Biochemist: The target is the 14 kDa phosphohistidine phosphatase: MAGAALSRVPAVQIDGDGVFKYVLLRVRGPGAPAKDVVRGHAWAEYHADLLERTAEELARHGLSCECLGGGRLSHRPEERKIHVYGYSVGFGRADHAVTTEKLKAEYPDYEITWADEGY

The starting design is a minibinder of 69 residues: SSPADQEDVLELQILRALLAKFTPEQTEAYLRRQLEATRGDGKLSGQVRRILLIAEHYKIRQAQAEAQQ

Structure prediction before any mutation:
Amino acid sequence: MAGAALSRVPAVQIDGDGVFKYVLLRVRGPGAPAKDVVRGHAWAEYHADLLERTAEELARHGLSCECLGGGRLSHRPEERKIHVYGYSVGFGRADHAVTTEKLKAEYPDYEITWADEGY
Amino acid sequence: SSPADQEDVLELQILRALLAKFTPEQTEAYLRRQLEATRGDGKLSGQVRRILLIAEHYKIRQAQAEAQQ
């Protein structure tokens, strides 16, 4: 069922270390409120790569998604720091404050900051 | 290299050029034919796929903007 599948979609999936592109995605399924999720990985050459991989994954479970913009994450696990910044040329700047709230929930002991500048 | 080296600048420019000449529906149909025609060239196929994803993004944002007017 799409509602049960939506609850299984992780709110955050990001690489454990490094500097990489990220996207903020809104995931929808029938009969449930939309869920906003963060996806960020160094294997993504383009923000579109993150969207494409995630959309394909979600479609197998009857879910769709919309890109709400992108940017970059700098994840320094040894310092327990994440910085959220930048934008996607094609998809625009994500609301980094929203991304930061989600990251704080996943990394409660971290110093997490954001800026609209950078790329 | 700069962060812009791997951004979708060219893809966005191509999409804008297509939409200057064609409807969104015609643009999508053309891009899907190009996706098929570029099978076997991963770089070109990747470019076409990225253009399609950006096109869908703009279609959604346009629909949202119209609903709020």
């Amino acid at each position: 069922m799409a509602g049960a599948a939506l609850s299984r979609v992780p709110a955050v999936q990001i690489d454990g270390d490094g500097v990489f592109k990220y996207v903020l995605l809104r995931v929808r399924g029938p009969g449930a409120p939309a869920k906003d999720v963060v996806r960020g990985h160094a294997w993504a050459e383009y923000h579109a790569d993150l969207l494409e991989r995630t959309a394909e994954e979600l479609a197998r479970h009857g879910l769709s998604c919309e890109c709400l913009g992108g940017g970059r994450l700098s994840h320094r696990p040894e310092e327990r720091k994440i910085h959220v910044y930048g934008y996607s040329v094609g998809f625009g700047r994500a609301d980094h404050a929203v991304t930061t709230e989600k990251l704080k929930a996943e990394y409660p002991d971290y110093e997490i900051t954001w800026a609209d500048e950078g790329y | 290299s700069s962060p812009a080296d791997q951004e979708d600048v060219l893809e966005l420019q191509i999409l804008r050029a297509l939409l200057a000449k064609f409807t969104p529906e015609q643009t999508e149909a053309y891009l899907r034919r190009q996706l098929e025609a570029t099978r076997g060239d991963g770089k070109l196929s990747g470019q076409v796929r990225r253009i399609l994803l950006i096109a869908e993004h703009y279609k959604i944002r346009q629909a949202q903007a119209e609903a709020q007017q």

Where do the two meet?

Structural biologist: Binder helix 1 lies against target Glu45, Tyr46, His47 and Val89. Helix 3 crosses the target helix bearing Ala48, Leu51 and Glu52, the loop at Gly90 and Phe91, and the strand at Glu66 and Cys67. All structures and outcomes here are predictions, with no measured affinity behind them.

Biochemist: We compare each variant with the parent, the best design so far. What does Leu12Ala do in helix 1?

Structural biologist: The calculation favors it, and it becomes the parent. Both side chains only graze target Val89, but the pose shifts. Binder Ala4 now rests against target Glu45 and Tyr46, and binder Asp5 forms a salt bridge with target Lys21, while binder His57 loses its hydrogen bond to the target's Phe91 backbone. The smaller side chain may let helix 1 settle more closely.

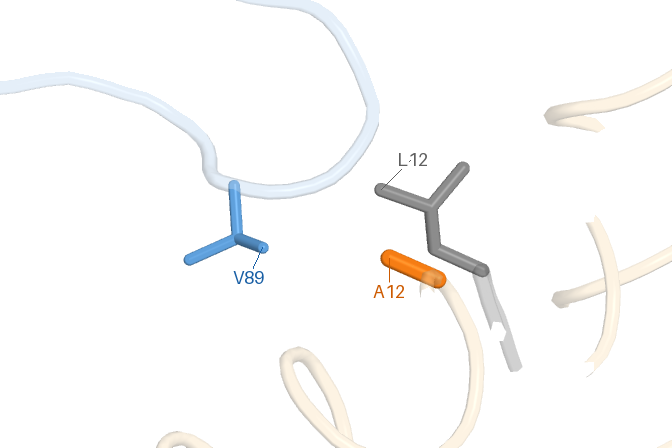
Leu12Ala beside target Val89, with the old side chain gray, the new one orange and target residues blue. These views use one predicted model apiece and draw its polar contacts as dashes; only those that persist from model to model count as bonds in the text.

Biochemist: And Val9Lys, on the same helix?

Structural biologist: It makes little difference, so the parent stays. Lysine keeps valine's contact with target Val89 and also reaches Tyr119, but binder Asp8 loses its packing against target Val89. The gain and loss may cancel.

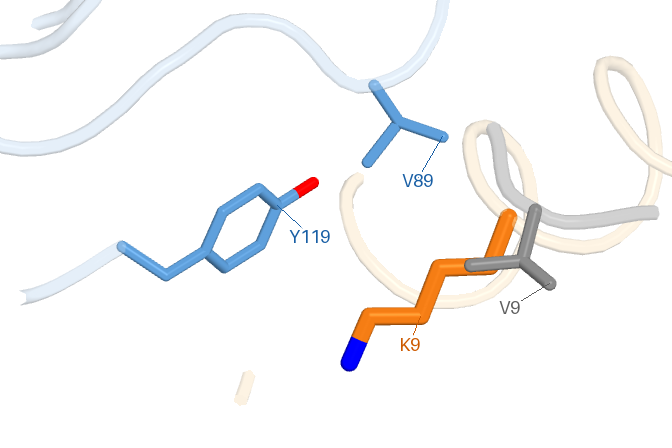
Val9Lys with target Val89 and Tyr119.

Biochemist: How does Arg50Lys fare in helix 3?

Structural biologist: It is strongly disfavored. Arginine lies against target Tyr46 and Ala48; with lysine, the binder cannot be placed reliably. Both are positive, so arginine's reach and flat guanidinium group probably matter more than charge alone.

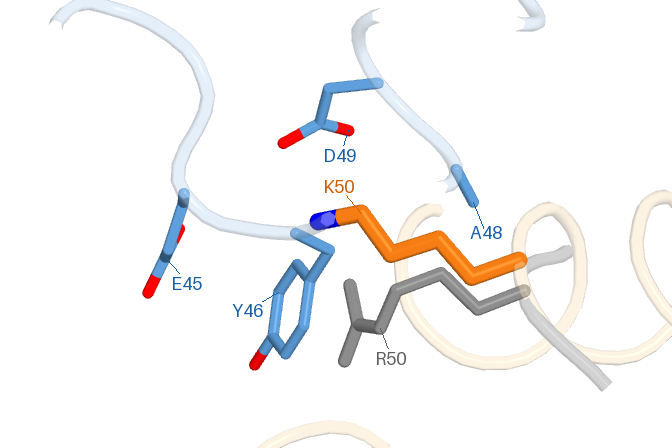
Arg50Lys with target Glu45, Tyr46, Ala48 and Asp49.

Biochemist: What about Ile54Glu, a turn further along?

Structural biologist: The calculation heavily disfavors it. Isoleucine covers target Gly90 and Phe91, whereas the variant has no dependable pose. Burying a carboxylate against that nonpolar patch would likely strip away its water with little in return.

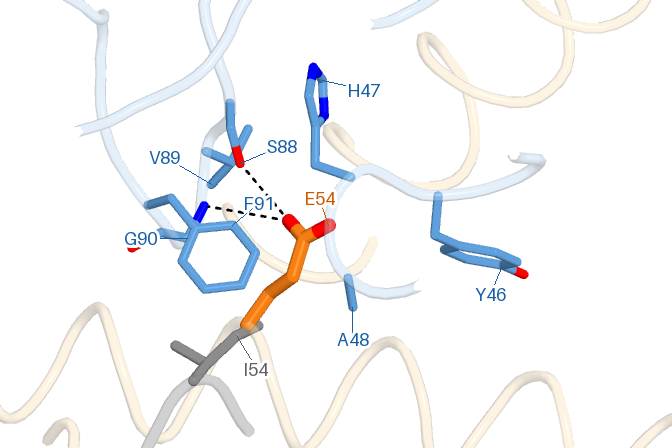
Ile54Glu among target residues including Ala48, Val89, Gly90 and Phe91.

Biochemist: Back in helix 1, what happens with Asp8Leu?

Structural biologist: That swap is disfavored by a wide margin. Aspartate forms a salt bridge with target Lys21 and touches Val89. Leucine cannot pair with the lysine, which may be why the binder's placement becomes uncertain.

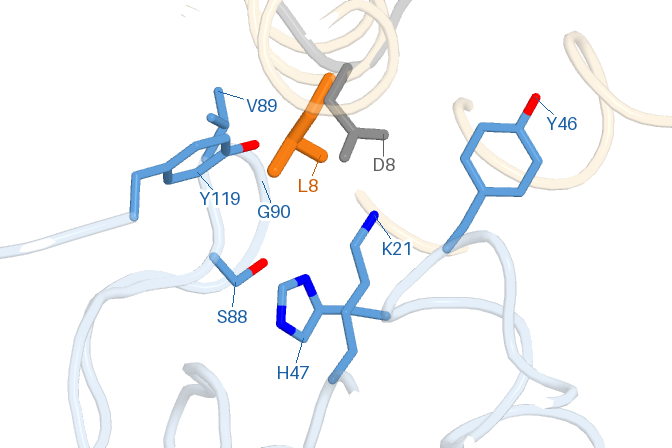
Asp8Leu laid onto the parent's pose, with target residues including Lys21, Tyr46, His47 and Val89.

Biochemist: And Leu53Gln in helix 3?

Structural biologist: It is disfavored. Leucine packs against target Glu52, while glutamine only brushes Ala48, Glu52 and Phe91. Even a charged residue offers a hydrocarbon stem, and leucine presumably fits against it better than a polar amide does.

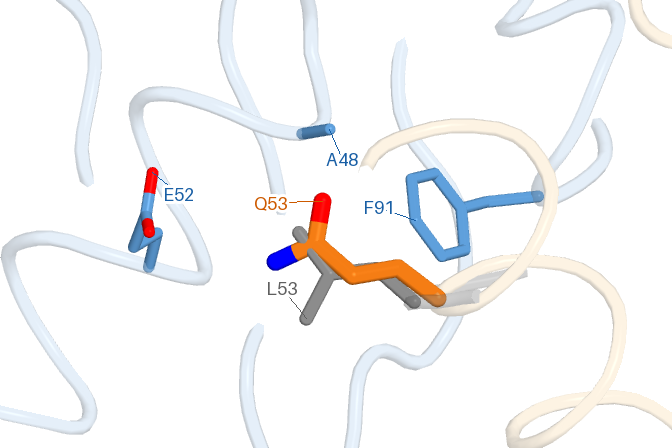
Leu53Gln with target Ala48, Glu52 and Phe91.

Biochemist: What comes of Glu7Trp in helix 1?

Structural biologist: The calculation disfavors it. Glutamate hydrogen-bonds to target Tyr46, which tryptophan hardly contacts. Binder Asp8 gains packing against that tyrosine, but apparently too little to replace the polar contact.

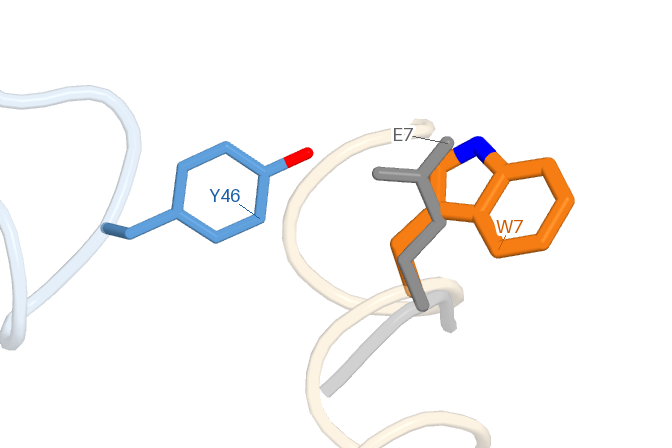
Glu7Trp beside target Tyr46.

Biochemist: Where does His57Leu, in helix 3, come out?

Structural biologist: It is sharply disfavored. Histidine hydrogen-bonds to the backbone of target Cys67 and rests against both Cys67 and Phe91. With leucine, no trustworthy pose emerges. A bulky, purely nonpolar side chain may sit badly beside that polar backbone, though without a pose it is hard to separate shape from polarity.

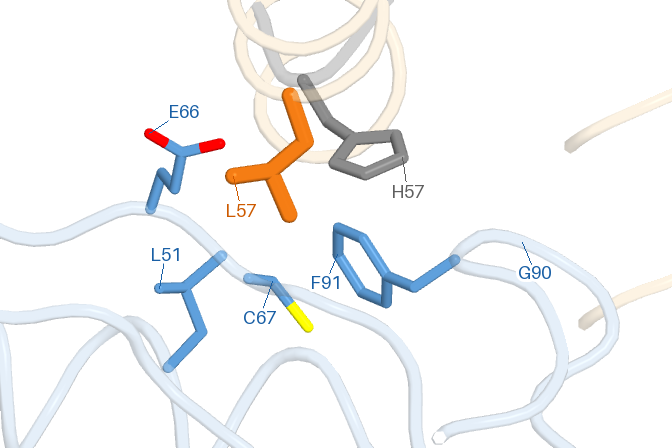
His57Leu laid onto the parent's pose, with target Leu51, Glu66, Cys67, Gly90 and Phe91.

Biochemist: How about Ala4Lys, near the start of helix 1?

Structural biologist: This variant is disfavored too. Both residues sit against target Glu45 and Tyr46, so the contacts leave the result unexplained. Lysine gains no salt bridge despite the neighboring glutamate, and its size may be awkward here.

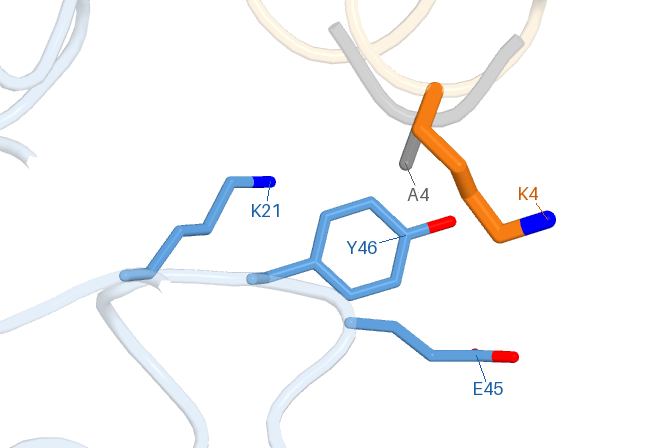
Ala4Lys with target Lys21, Glu45 and Tyr46.

Biochemist: What does Ile54Asn do in helix 3?

Structural biologist: It is disfavored, though less severely than glutamate there. Asparagine retains the contacts with target Gly90 and Phe91, and binder Arg61 gains a hydrogen bond to the latter's backbone. Together, the two swaps suggest that this patch prefers a hydrophobic partner and tolerates a neutral amide better than a negative charge.

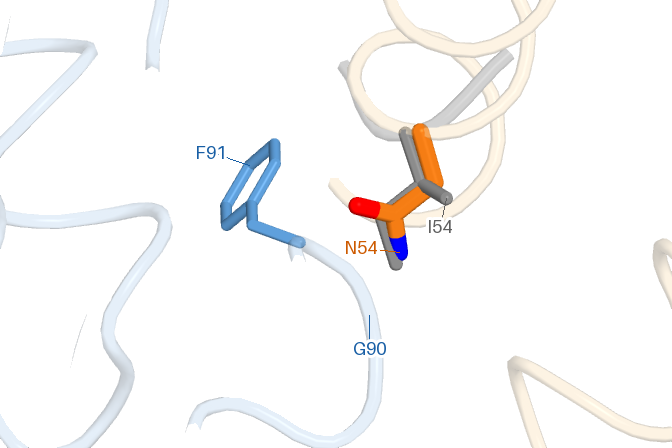
Ile54Asn with target Gly90 and Phe91.

Biochemist: And Val9Met in helix 1?

Structural biologist: The calculation is essentially indifferent, and the parent still carries only Leu12Ala. Methionine meets target Val89 as valine does. With lysine also tolerated, this position seems undemanding.

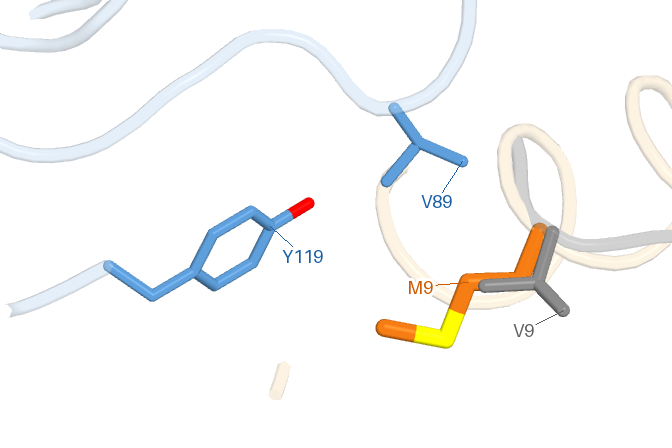
Val9Met with target Val89 and Tyr119.

Biochemist: Next door, how does Asp8Glu fare?

Structural biologist: It is strongly favored and joins the parent. Glutamate keeps the salt bridge to target Lys21, trades packing against Val89 for Tyr46, and hydrogen-bonds to both the backbone and side chain of His47. Binder Glu7 also gains packing against target Tyr46, and binder Ala12 against target Val89. The extra methylene plausibly lets the carboxylate reach partners that aspartate cannot.

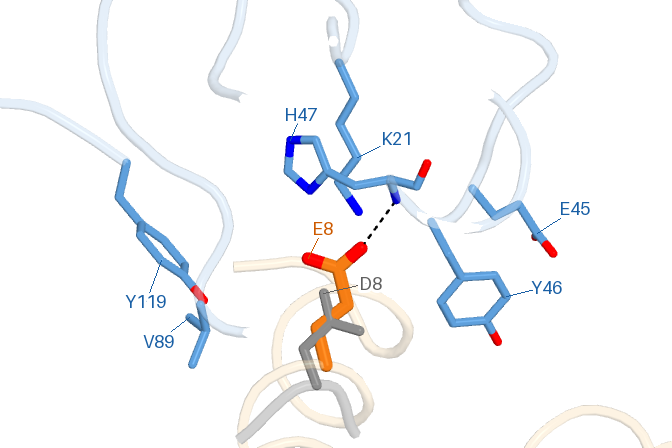
Asp8Glu with target residues including Lys21, Tyr46, His47 and Val89.

Biochemist: What about Arg61Gly in helix 3?

Structural biologist: It comes out about level, so arginine stays. In this parent, arginine only skims target Cys67 and Leu68, and glycine makes no lasting contact. There seems to be little to lose.

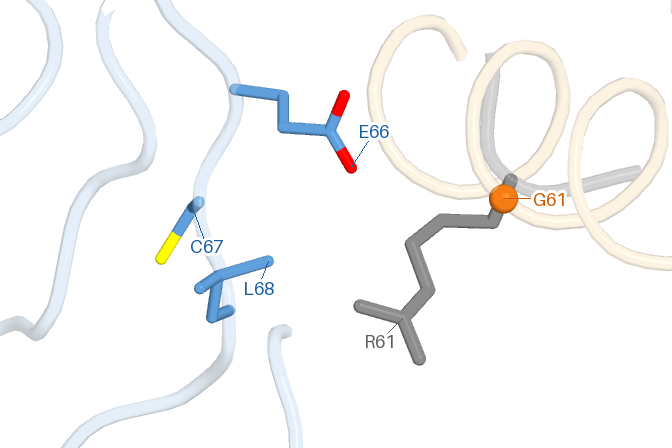
Arg61Gly with target Glu66, Cys67 and Leu68.

Biochemist: What happens with Ala4Leu in helix 1?

Structural biologist: The calculation strongly disfavors it. Leucine lies against target Glu45 and Tyr46 just as alanine does, so again the contacts offer no explanation. Since a charged and a nonpolar replacement both lose to alanine, the likeliest reading is that this spot has room only for something small.

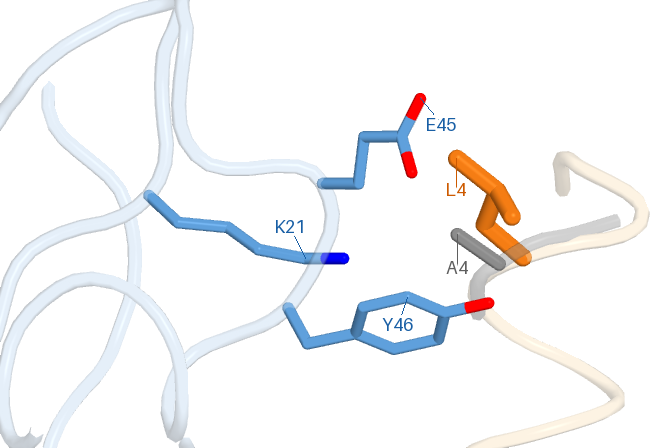
Ala4Leu with target Lys21, Glu45 and Tyr46.

Biochemist: And Ala12Ile, two turns along that helix?

Structural biologist: It is heavily disfavored. Isoleucine keeps alanine's contact with target Val89 and adds Gly90. Binder Val9 gains packing against target Val89, and binder His57 a hydrogen bond to the target's Phe91 backbone. However, binder Glu8 loses its hydrogen bond to the side chain of target His47, and binder His57 its packing against target Cys67. Alanine outdoes both leucine and isoleucine here, which suggests that bulk nudges helix 1 out of its best position, even when it brings extra contacts.

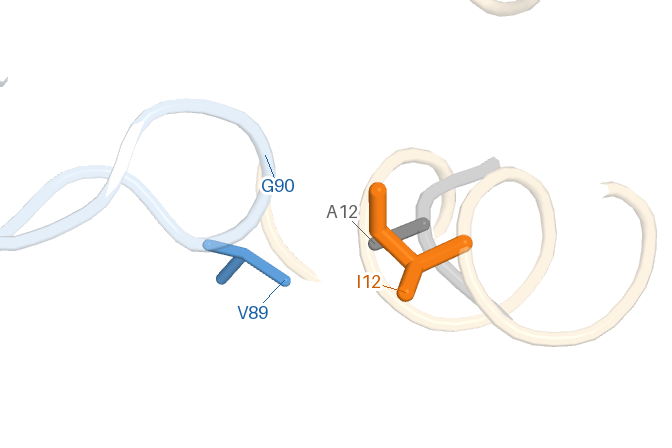
Ala12Ile with target Val89 and Gly90.

Biochemist: How does His57Thr fare in helix 3?

Structural biologist: It is favored by the calculation and is carried into the parent. Threonine still rests against target Cys67 and Phe91 but gives up histidine's hydrogen bond to the Cys67 backbone. Binder Arg61 now bonds to that backbone instead, and binder Leu53 gains contact with target Leu51. The smaller side chain may make room for these neighbors. Histidine's own hydrogen bond is evidently dispensable, so its loss alone is unlikely to explain the leucine result.

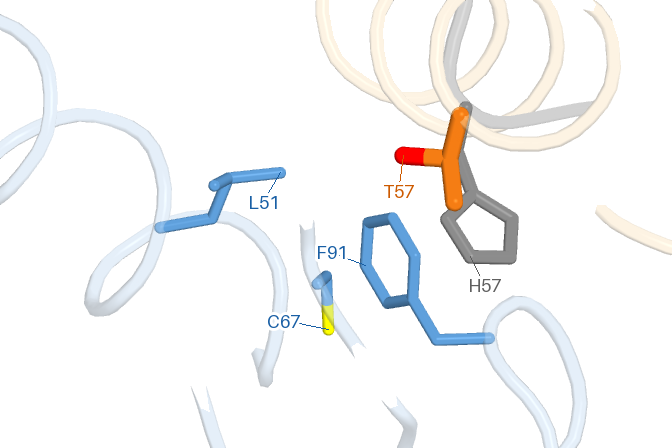
His57Thr with target Leu51, Cys67 and Phe91.

Biochemist: What about Arg49Ala, earlier in the same helix?

Structural biologist: That variant is disfavored by a large margin. Arginine forms a salt bridge with target Glu52, while alanine keeps no consistent contact with the target. Losing that charge pair is the probable cause.

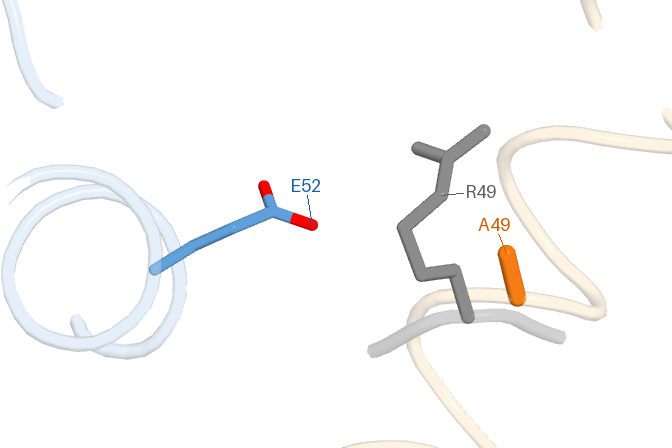
Arg49Ala with target Glu52.

Biochemist: Which design comes out best overall?

Structural biologist: Asp8Glu + Leu12Ala + His57Thr, which the calculation strongly favors over the start, with a confidently predicted interface. Its sequence is: SSPADQEEVLEAQILRALLAKFTPEQTEAYLRRQLEATRGDGKLSGQVRRILLIAETYKIRQAQAEAQQ

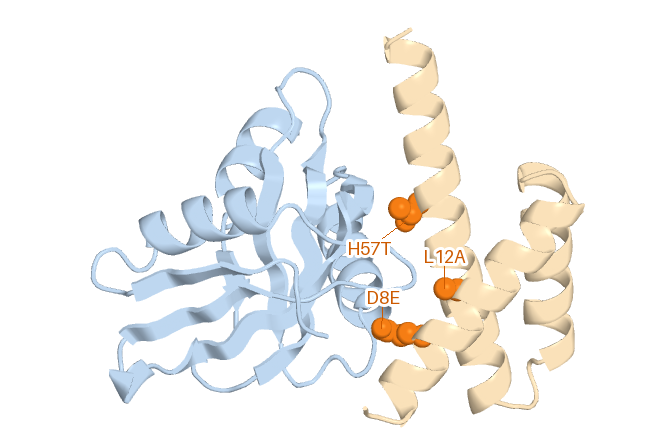
The whole final complex, with the target pale blue, the binder pale orange and the side chains of Asp8Glu + Leu12Ala + His57Thr as orange spheres.

Biochemist: So what does this target want from a binder?

Structural biologist: On helix 1, the predictions favor acidic side chains flanked by small ones. Binder Glu8 has the length to reach both target Lys21 and His47, and binder Glu7 hydrogen-bonds to target Tyr46. Binder Asp5 pairs with target Lys21 and Arg72, though no swap tests it. Alanine is preferred at binder positions 4 and 12, while position 9 accepts valine, methionine or lysine.

On helix 3, they favor arginine at 49 to pair with target Glu52, and at 50 to lie against target Tyr46 and Ala48. Hydrophobic side chains suit position 53, by target Leu51, and position 54, over target Gly90 and Phe91. Threonine is the best residue tried at 57. With it in place, binder Arg61 bonds to the target backbone at Cys67 and Phe91, so glycine may no longer be harmless there.

The changes to avoid, by these predictions, are bulk at binder positions 4 and 12, nonpolar replacements for the acids at 7 and 8, polar side chains at 53 and 54, leucine at 57, and the loss of arginine at 49 or 50, where even Arg50Lys is strongly disfavored.